Side-chain recognition on a PIG-L family deacetylase

The surface covered by the binder was an exposed strand edge and the helices and loops around it, on a PIG-L deacetylase family protein from Thermogemmatispora sp. The binder was a 75-residue miniprotein. All structures and binding effects here were computed, not measured, and may be mistaken.

Target sequence: MPESTSSVLLPPGGQRILVVQAHPDDAEHLCGGTIALLAREGKEVHYLLVTRGDKGSDDPHLPPEHLARIREQEQREAASVLGVQTVTFLEGYSDGEVEPCLQLRREIALVIRQLRPDVVFTFDPWKKDEVHPDHRAVGICTVDAIACARGLWYYPEQLQDGITPHAVRQIYY

Starting binder: MDEELRRRAVEAGKRIFLGMAGVPPTEVTVEISLDPDNILRVRWSARYPDGSTRSVVVEGPLESVEAELDSIRRN

Structure prediction before any mutation:
């Protein structure tokens, strides 16, 4: 058989990838094998985690802060195996408590302007069978942040020290 | 811990937290660690004039995180 169709076709010049996630392990659901292929092809892959996944267990002997530390370590280990360049955690949000808000949009827009990704992977804001509220909130804020990051007048305080607007070329869900 | 790295991290933090809130922070704190596997972890915390706080962590191979500290990515 000729080469399989597991490859992801990216636009020309697509060298930096940002995966915007709500919780540790979300990337495996969004784009698991695709991330490994992209890293193997020499693409720069970066993760942004909105939460540390602190409430993802029903075990009463595993309180949120303890779970968050475990999930962070697991994410670090998984990212290292896949060849992810950096992992960023926003530490102001808790699992199950993420709302689509202007503050989160601003923070994601900042990351986009600083990192300048050509491609962003995130949750489809319109997926009808999405059951986790954080996935929808992160998807909405990320799509809106992409629109904001390309303009001069959205969050202009972010445009300093050589930082300029940035236009993401492709979004994948 | 390299004093130059700490200084670069503090400067990066000032930019990050201005961008996150739209106002300059009144205080920025940086915690840096490098593990034996050459993984650098930088944790920033900031306080703002209204008393609110924000925190961000970036981690990865030393060279990757250092590039982000200096990063105004060109083009």
């Amino acid at each position: 058989m000729p080469e399989s169709t597991s490859s992801v076709l990216l636009p020309p010049g697509g060298q930096r990838i940002l995966v915007v996630q709500a919780h540790p392990d979300d990337a495996e659901h969004l784009c698991g094998g695709t991330i490994a292929l992209l890293a193997r092809e020499g693409k720069e892959v970066h993760y942004l985690l909105v939460t540390r996944g602190d409430k993802g267990s029903d075990d009463p002997h595993l309180p949120p802060e303890h779970l968050a530390r475990i999930r962070e370590q697991e994410q670090r280990e998984a990212a290292s195996v896949l060849g992810v360049q950096t992992v960023t955690f926003l530490e102001g949000y808790s699992d199950g408590e993420v709302e689509p808000c202007l503050q989160l949009r601003r923070e994601i827009a900042l990351v986009i302007r600083q990192l300048r990704p050509d491609v962003v992977f995130t949750f489809d804001p319109w997926k009808k069978d999405e059951v986790h509220p954080d996935h929808r909130a992160v998807g909405i804020c990320t799509v809106d942040a992409i629109a904001c990051a390309r303009g001069l007048w959205y969050y202009p305080e972010q445009l300093q020290d050589g930082i300029t607007p940035h236009a993401v070329r492709q979004i994948y869900y | 811990m390299d004093e130059e790295l700490r200084r670069r991290a503090v400067e990066a933090g000032k930019r990050i937290f201005l961008g996150m809130a739209g106002v300059p922070p009144t205080e920025v704190t940086v915690e840096i660690s490098l593990d034996p596997d050459n993984i650098l972890r930088v944790r920033w915390s900031a306080r703002y004039p209204d008393g609110s706080t924000r925190s961000v962590v970036v981690e990865g191979p030393l060279e990757s995180v250092e590039a982000e500290l200096d990063s105004i990515r060109r083009n």

The binder's third strand paired with target Val87, Phe89 and Glu91, with a binder helix to either side. Each step mutated the parent, the best design up to that point. Mutated residues below are the binder's, and their contact partners are the target's.

Step 1. Glutamate 59, which formed a salt bridge with Arg76 and a backbone hydrogen bond with Val87, was changed to isoleucine. The variant came out ahead in the prediction and became the parent. Ile59 kept the backbone bond and packed against Glu72, Arg76 and Phe89, while binder Asp35 took up a salt bridge with Arg76. Covering the aromatic ring and neighbouring side-chain carbons probably outweighed the lost charge.

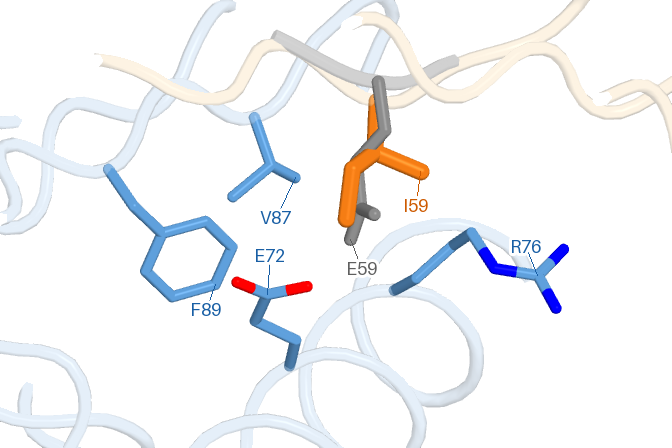
Glutamate 59 to isoleucine beside target Glu72, Arg76, Val87 and Phe89, with the old side chain gray, the new one orange and target residues blue. Throughout, dashed lines are the polar contacts of just the one model drawn; only those that persist from model to model count as bonds in the text.

Step 2. The mutations were isoleucine 16 to leucine, leucine 18 to proline and arginine 74 to lysine. Ile16 had grazed Leu110 and Gln114, Leu18 had packed against Glu157 and Gln160, and Arg74 had no stable partner. This design scored far below the parent. Pro18 made no lasting contact, and Leu16 now brushed Tyr172. Proline may have disrupted the first helix, though it was not tested alone.

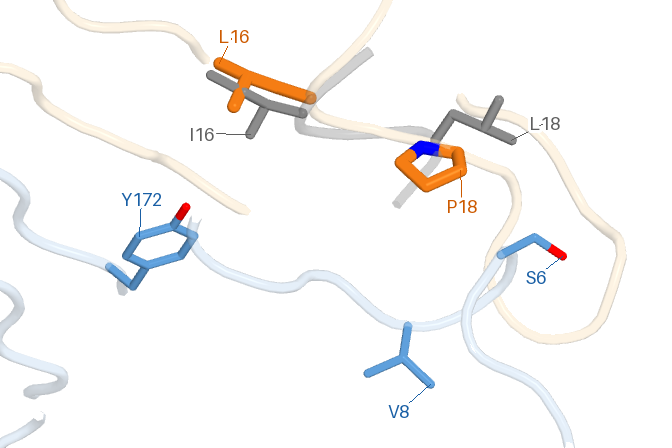
Leucine 18 to proline and isoleucine 16 to leucine, with the parent overlaid on the new pose near target Ser6, Val8 and Tyr172.

Step 3. Arginine 54 to glutamate was combined with asparagine 75 to histidine. Arg54 had lain against Gln103 and formed a salt bridge with Glu107, while Asn75 had touched Arg116 and hydrogen-bonded to Thr164. The pair fell far behind in the prediction, and the binder could not be placed reliably. Repulsion between Glu54 and Glu107 was one plausible contributor.

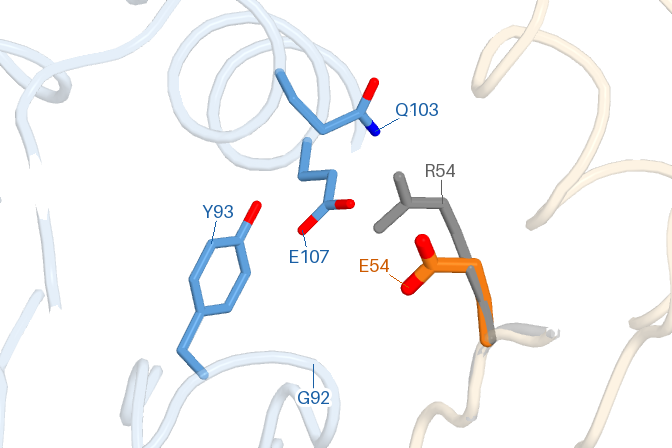
Arginine 54 to glutamate, overlaid on the parent's pose near target Tyr93, Gln103 and Glu107.

Step 4. Valine 57 to threonine accompanied isoleucine 59 to glutamate. Val57 had packed on Phe89 and Glu91, and Ile59 on Glu72, Arg76 and Phe89. By the score, the result was inferior. Thr57 hydrogen-bonded to Glu91 and Glu59 regained its salt bridge, but neither packed against Phe89. Given step 1, the return to glutamate probably accounted for at least part of the loss.

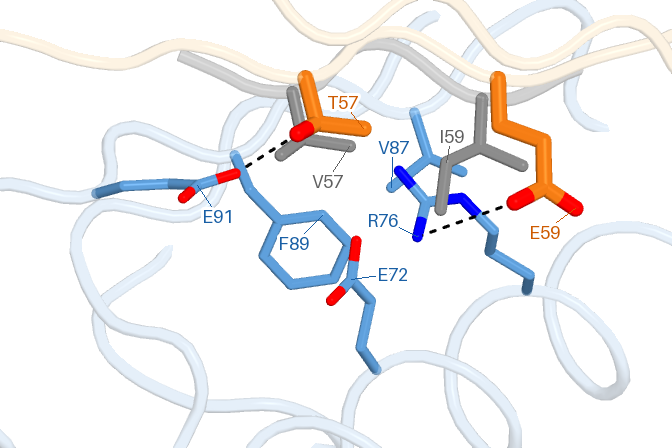
Isoleucine 59 to glutamate and valine 57 to threonine near target Arg76, Phe89 and Glu91.

Step 5. Three conservative mutations were made: isoleucine 16 to valine, isoleucine 39 to valine and serine 55 to threonine. The old residues had touched Leu110 and Gln114 (lightly), Arg76, and Glu91, respectively. The variant scored below the parent. All three kept their partners, so their own contacts did not explain this. Elsewhere, binder Leu18 lost Glu157, Asp35 lost Arg76, and Glu68 lost a hydrogen bond to His46.

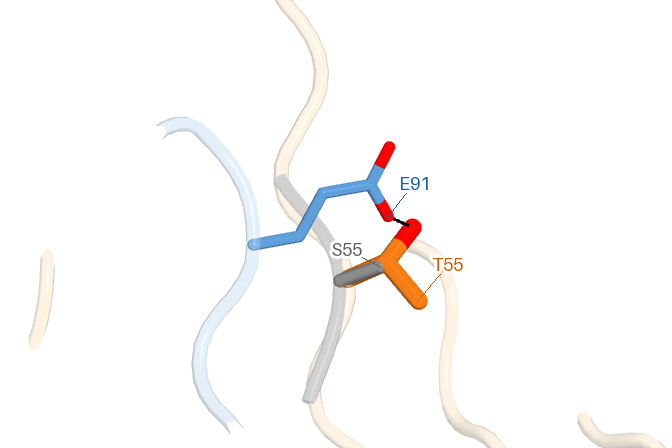
Serine 55 to threonine beside target Glu91.

Step 6. Arginine 54, the partner of Gln103 and Glu107, was changed to glutamine, and glycine 60, barely in reach of Gln85, to alanine. The prediction put this design far behind, with no dependable binding position. Neutral glutamine could not form the salt bridge, although the added methyl group at position 60 may also have mattered.

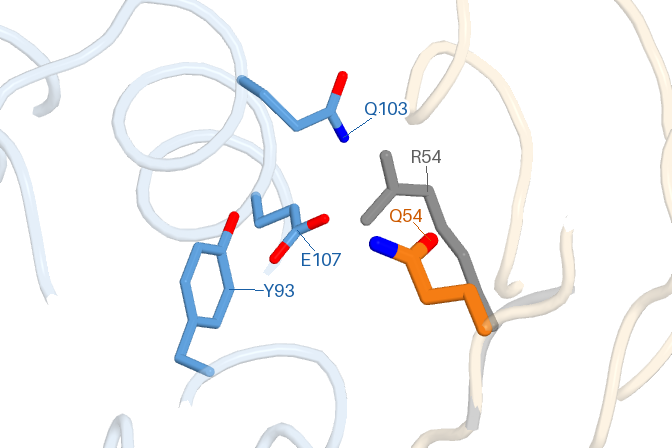
Arginine 54 to glutamine, overlaid on the parent's pose near target Gln103 and Glu107.

Step 7. Arginine 54 to histidine, on its own, altered the residue that met Gln103 and Glu107. It proved far inferior by the score. The binder docked differently, with His54 hydrogen-bonded to the backbone of Tyr173. Shorter and mostly uncharged, histidine apparently could not hold the original arrangement.

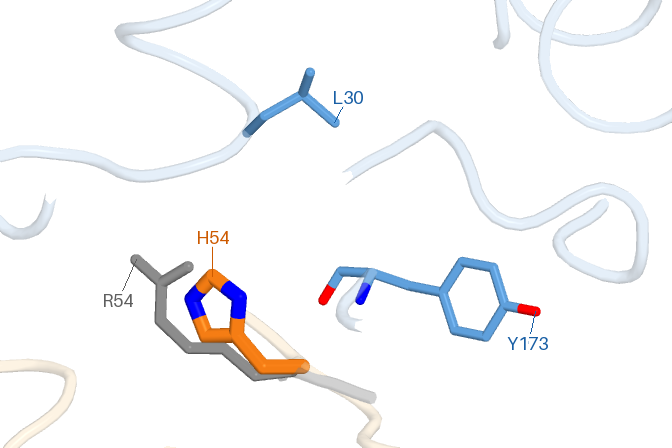
Arginine 54 to histidine, with the parent overlaid on the new pose near target Leu30 and Tyr173.

Step 8. This step combined isoleucine 16 to methionine, leucine 18 to glycine and glycine 60 to threonine. Leu18 had rested on Glu157 and Gln160, whereas Ile16 had only skimmed Leu110 and Gln114, and Gly60 Gln85. The design scored far below the parent and had no credible placement. Glycine removes packing surface and loosens helices, but the three effects could not be separated.

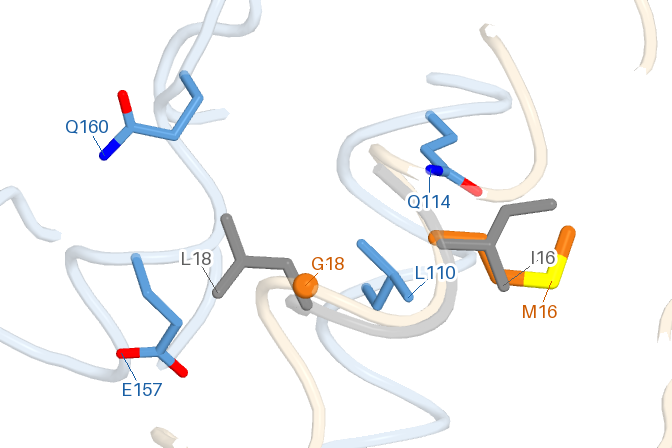
Isoleucine 16 to methionine and leucine 18 to glycine, overlaid on the parent's pose near target Leu110, Gln114, Glu157 and Gln160.

Step 9. The mutations were alanine 21 to isoleucine, arginine 43 to methionine and isoleucine 59 to threonine. Ala21 had brushed Arg106, Arg43 had formed a salt bridge with Glu91, and Ile59 had covered Glu72, Arg76 and Phe89. The variant came out far behind, its position on the target uncertain. Losing a charge pair and a nonpolar contact together may have undermined the paired strands.

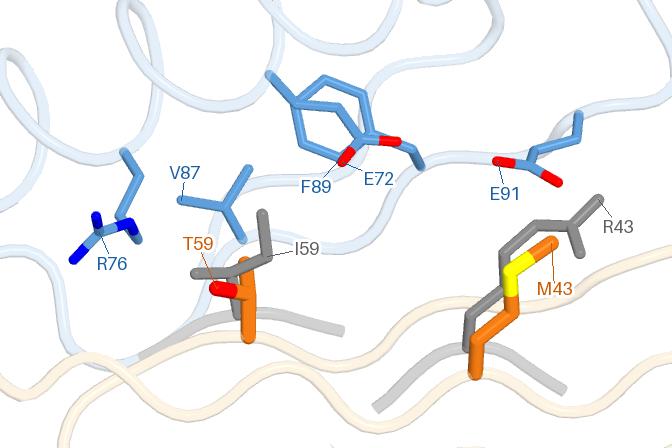
Isoleucine 59 to threonine and arginine 43 to methionine, overlaid on the parent's pose near target Arg76, Phe89 and Glu91.

Step 10. Arginine 54 to tyrosine put an aromatic ring in place of the side chain touching Gln103 and Glu107. This single mutation scored far below the parent, and no reliable complex emerged. Bulk and a hydroxyl group seemed no substitute for a long, positively charged side chain.

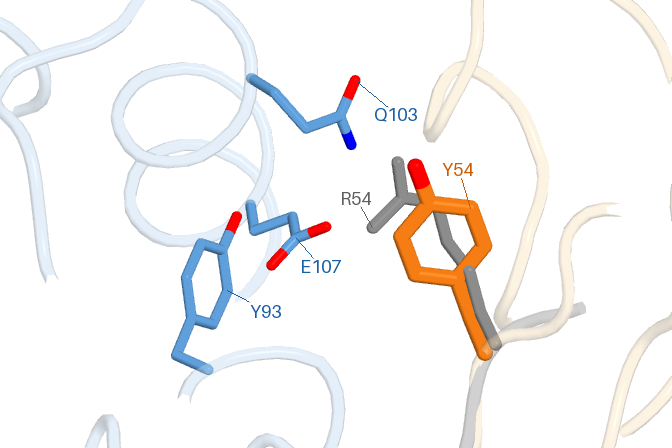
Arginine 54 to tyrosine, overlaid on the parent's pose near target Tyr93, Gln103 and Glu107.

Step 11. Valine 58 to isoleucine, serine 64 to asparagine and serine 71 to leucine were made together. Val58 had packed on Thr86 and Thr88, Ser64 had hydrogen-bonded to Gln85, and Ser71 had grazed Gln114. The combination was superior by the score, and all three were carried forward. Ile58 kept both threonines, Asn64 bonded to the backbone of Gln85, and Leu71 lightly touched Arg16, Gln114, Leu115 and Ile163. Slightly larger side chains may have filled the interface better, though none could be credited individually.

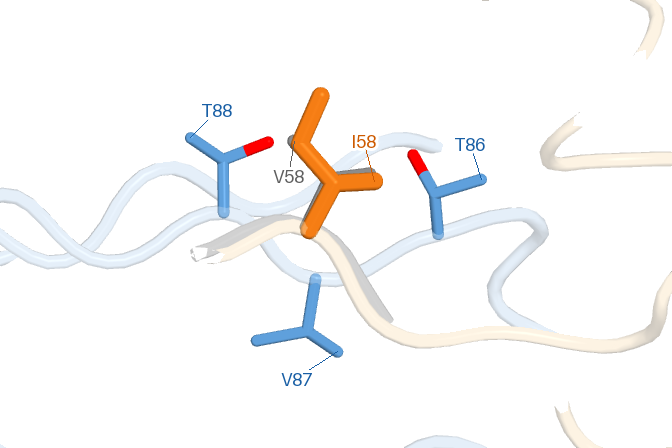
Valine 58 to isoleucine beside target Thr86, Val87 and Thr88.

Step 12. Isoleucine 39, which lay on Arg76, became glutamine, and leucine 71, with its light contacts around Leu115, became phenylalanine. The prediction left this pair far behind. Gln39 still met Arg76, and Phe71 packed against Arg16, Gln114, Leu115 and Arg116. Binder Glu68 gained a salt bridge with Arg16 but lost its Thr86 hydrogen bond and Leu115 packing. The ring may have crowded the second helix, or the polar Gln39 may have been costly.

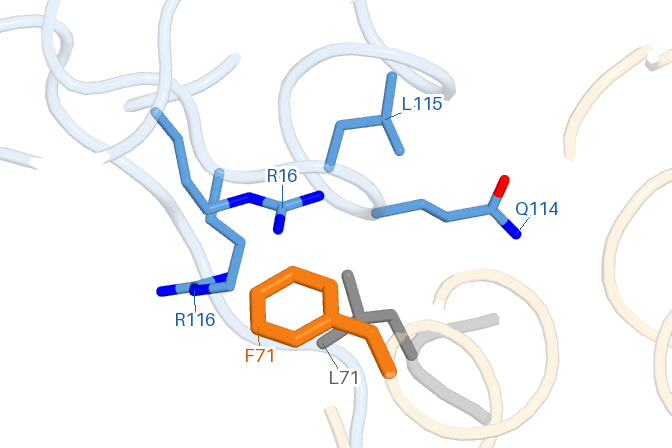
Leucine 71 to phenylalanine among target Arg16, Gln114, Leu115 and Arg116.

Step 13. Asparagine 64, hydrogen-bonded to the backbone of Gln85, was changed to arginine. The variant scored below the parent. Arg64 still bonded to Gln85, but no longer to its backbone, and binder Leu18 and Glu68 lost their packing on Glu157 and Leu115, respectively. A compact polar group probably fitted this spot better.

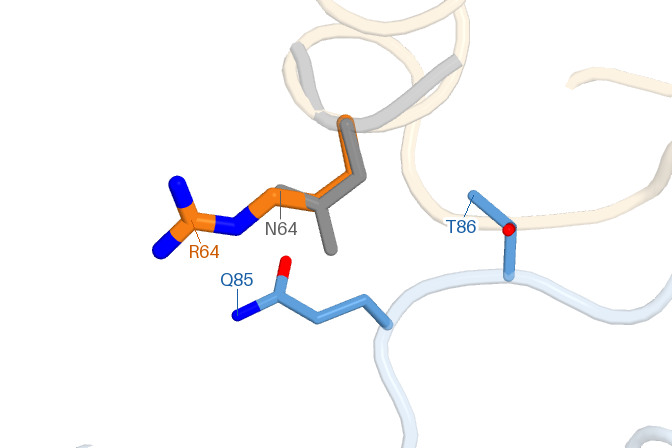
Asparagine 64 to arginine beside target Gln85 and Thr86.

Step 14. Alanine 21 to glutamate joined arginine 43 to asparagine and isoleucine 59 to tryptophan. The old residues had met Arg106 (faintly), Glu91, and the patch around Arg76 and Phe89, respectively. The result was far inferior by the score and lacked a trustworthy docked structure. As in step 9, both the Glu91 salt bridge and the isoleucine were given up, and tryptophan may have been too large.

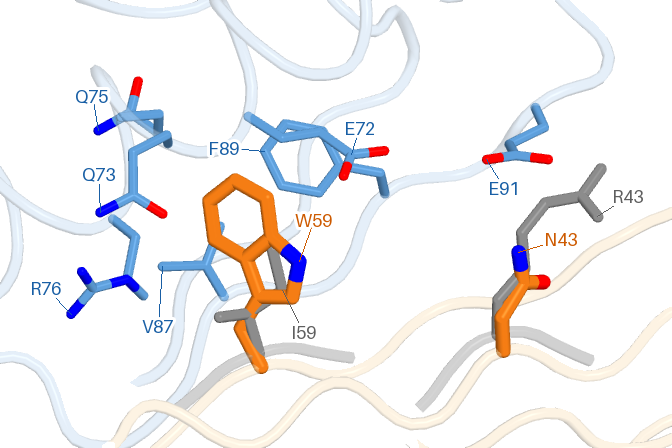
Isoleucine 59 to tryptophan and arginine 43 to asparagine, overlaid on the parent's pose near target Glu72, Arg76, Phe89 and Glu91.

Step 15. Tryptophan 44, which had no stable target contact, became phenylalanine, and valine 57, packed on Phe89 and Glu91, became threonine. This design came out ahead in the prediction and replaced the parent. Thr57 kept the backbone bond to Phe89 and hydrogen-bonded to Glu91, while Phe44 remained without a partner. Threonine suits strands and offers a hydroxyl to acids, but it had also appeared in the inferior step 4, so the gain might have come from Phe44 acting within the binder.

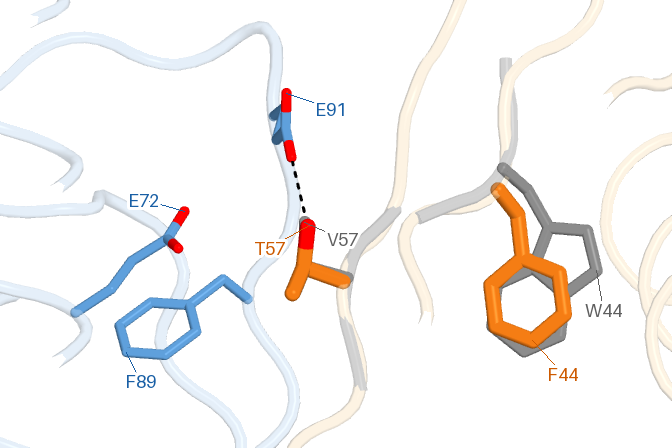
Valine 57 to threonine and tryptophan 44 to phenylalanine, with target Glu72, Phe89 and Glu91.

Step 16. Isoleucine 58, by now resting on Thr88, was shortened to alanine. The variant scored far below the parent. Ala58 scarcely reached Val87 and Thr88, which suggested that a branched side chain was needed for packing and perhaps for stabilizing the strand.

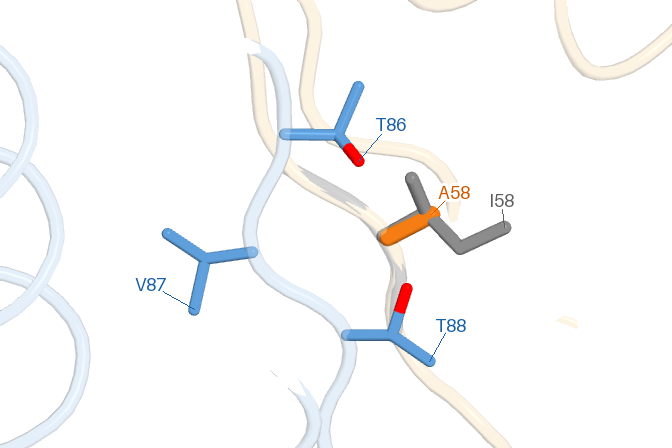
Isoleucine 58 to alanine beside target Thr86, Val87 and Thr88.

The best design came from step 15 and carried Phe44, Thr57, Ile58, Ile59, Asn64 and Leu71. It scored far above the starting binder, with a confidently predicted interface.

Final binder: MDEELRRRAVEAGKRIFLGMAGVPPTEVTVEISLDPDNILRVRFSARYPDGSTRSVTIIGPLENVEAELDLIRRN

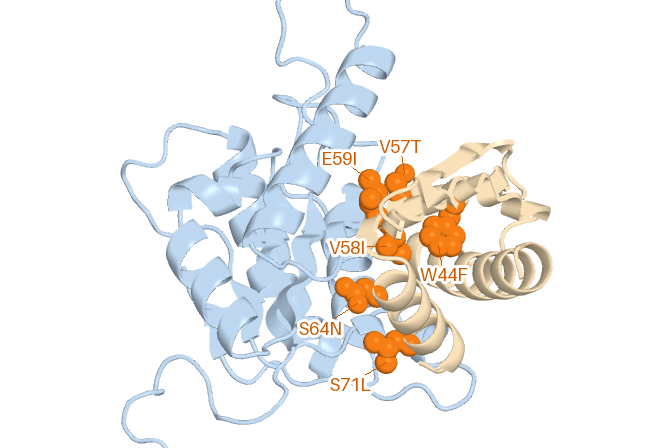
The final complex, with the target pale blue, the binder pale orange and side chains differing from the start as orange spheres.

The predictions favored a binder that paired residues 55, 57 and 59 with the backbone of target Glu91, Phe89 and Val87. The clearest side-chain preferences were arginine at binder position 54 for target Glu107, a branched nonpolar residue at 58 over target Thr88, and isoleucine at 59 against target Arg76 and Phe89. A compact polar residue at 64 suited target Gln85. With less direct evidence, the predictions also favored keeping binder Arg43 and Thr57 beside target Glu91, and binder Glu68 bonded to target His46 and Thr86.

They disfavored every replacement tried for binder Arg54, as well as alanine at 58, glutamate at 59 and arginine at 64. Proline or glycine at 18, larger residues at 21 or 60, and aromatic rings at 59 or 71 also appeared best avoided, although each was tested only alongside other mutations.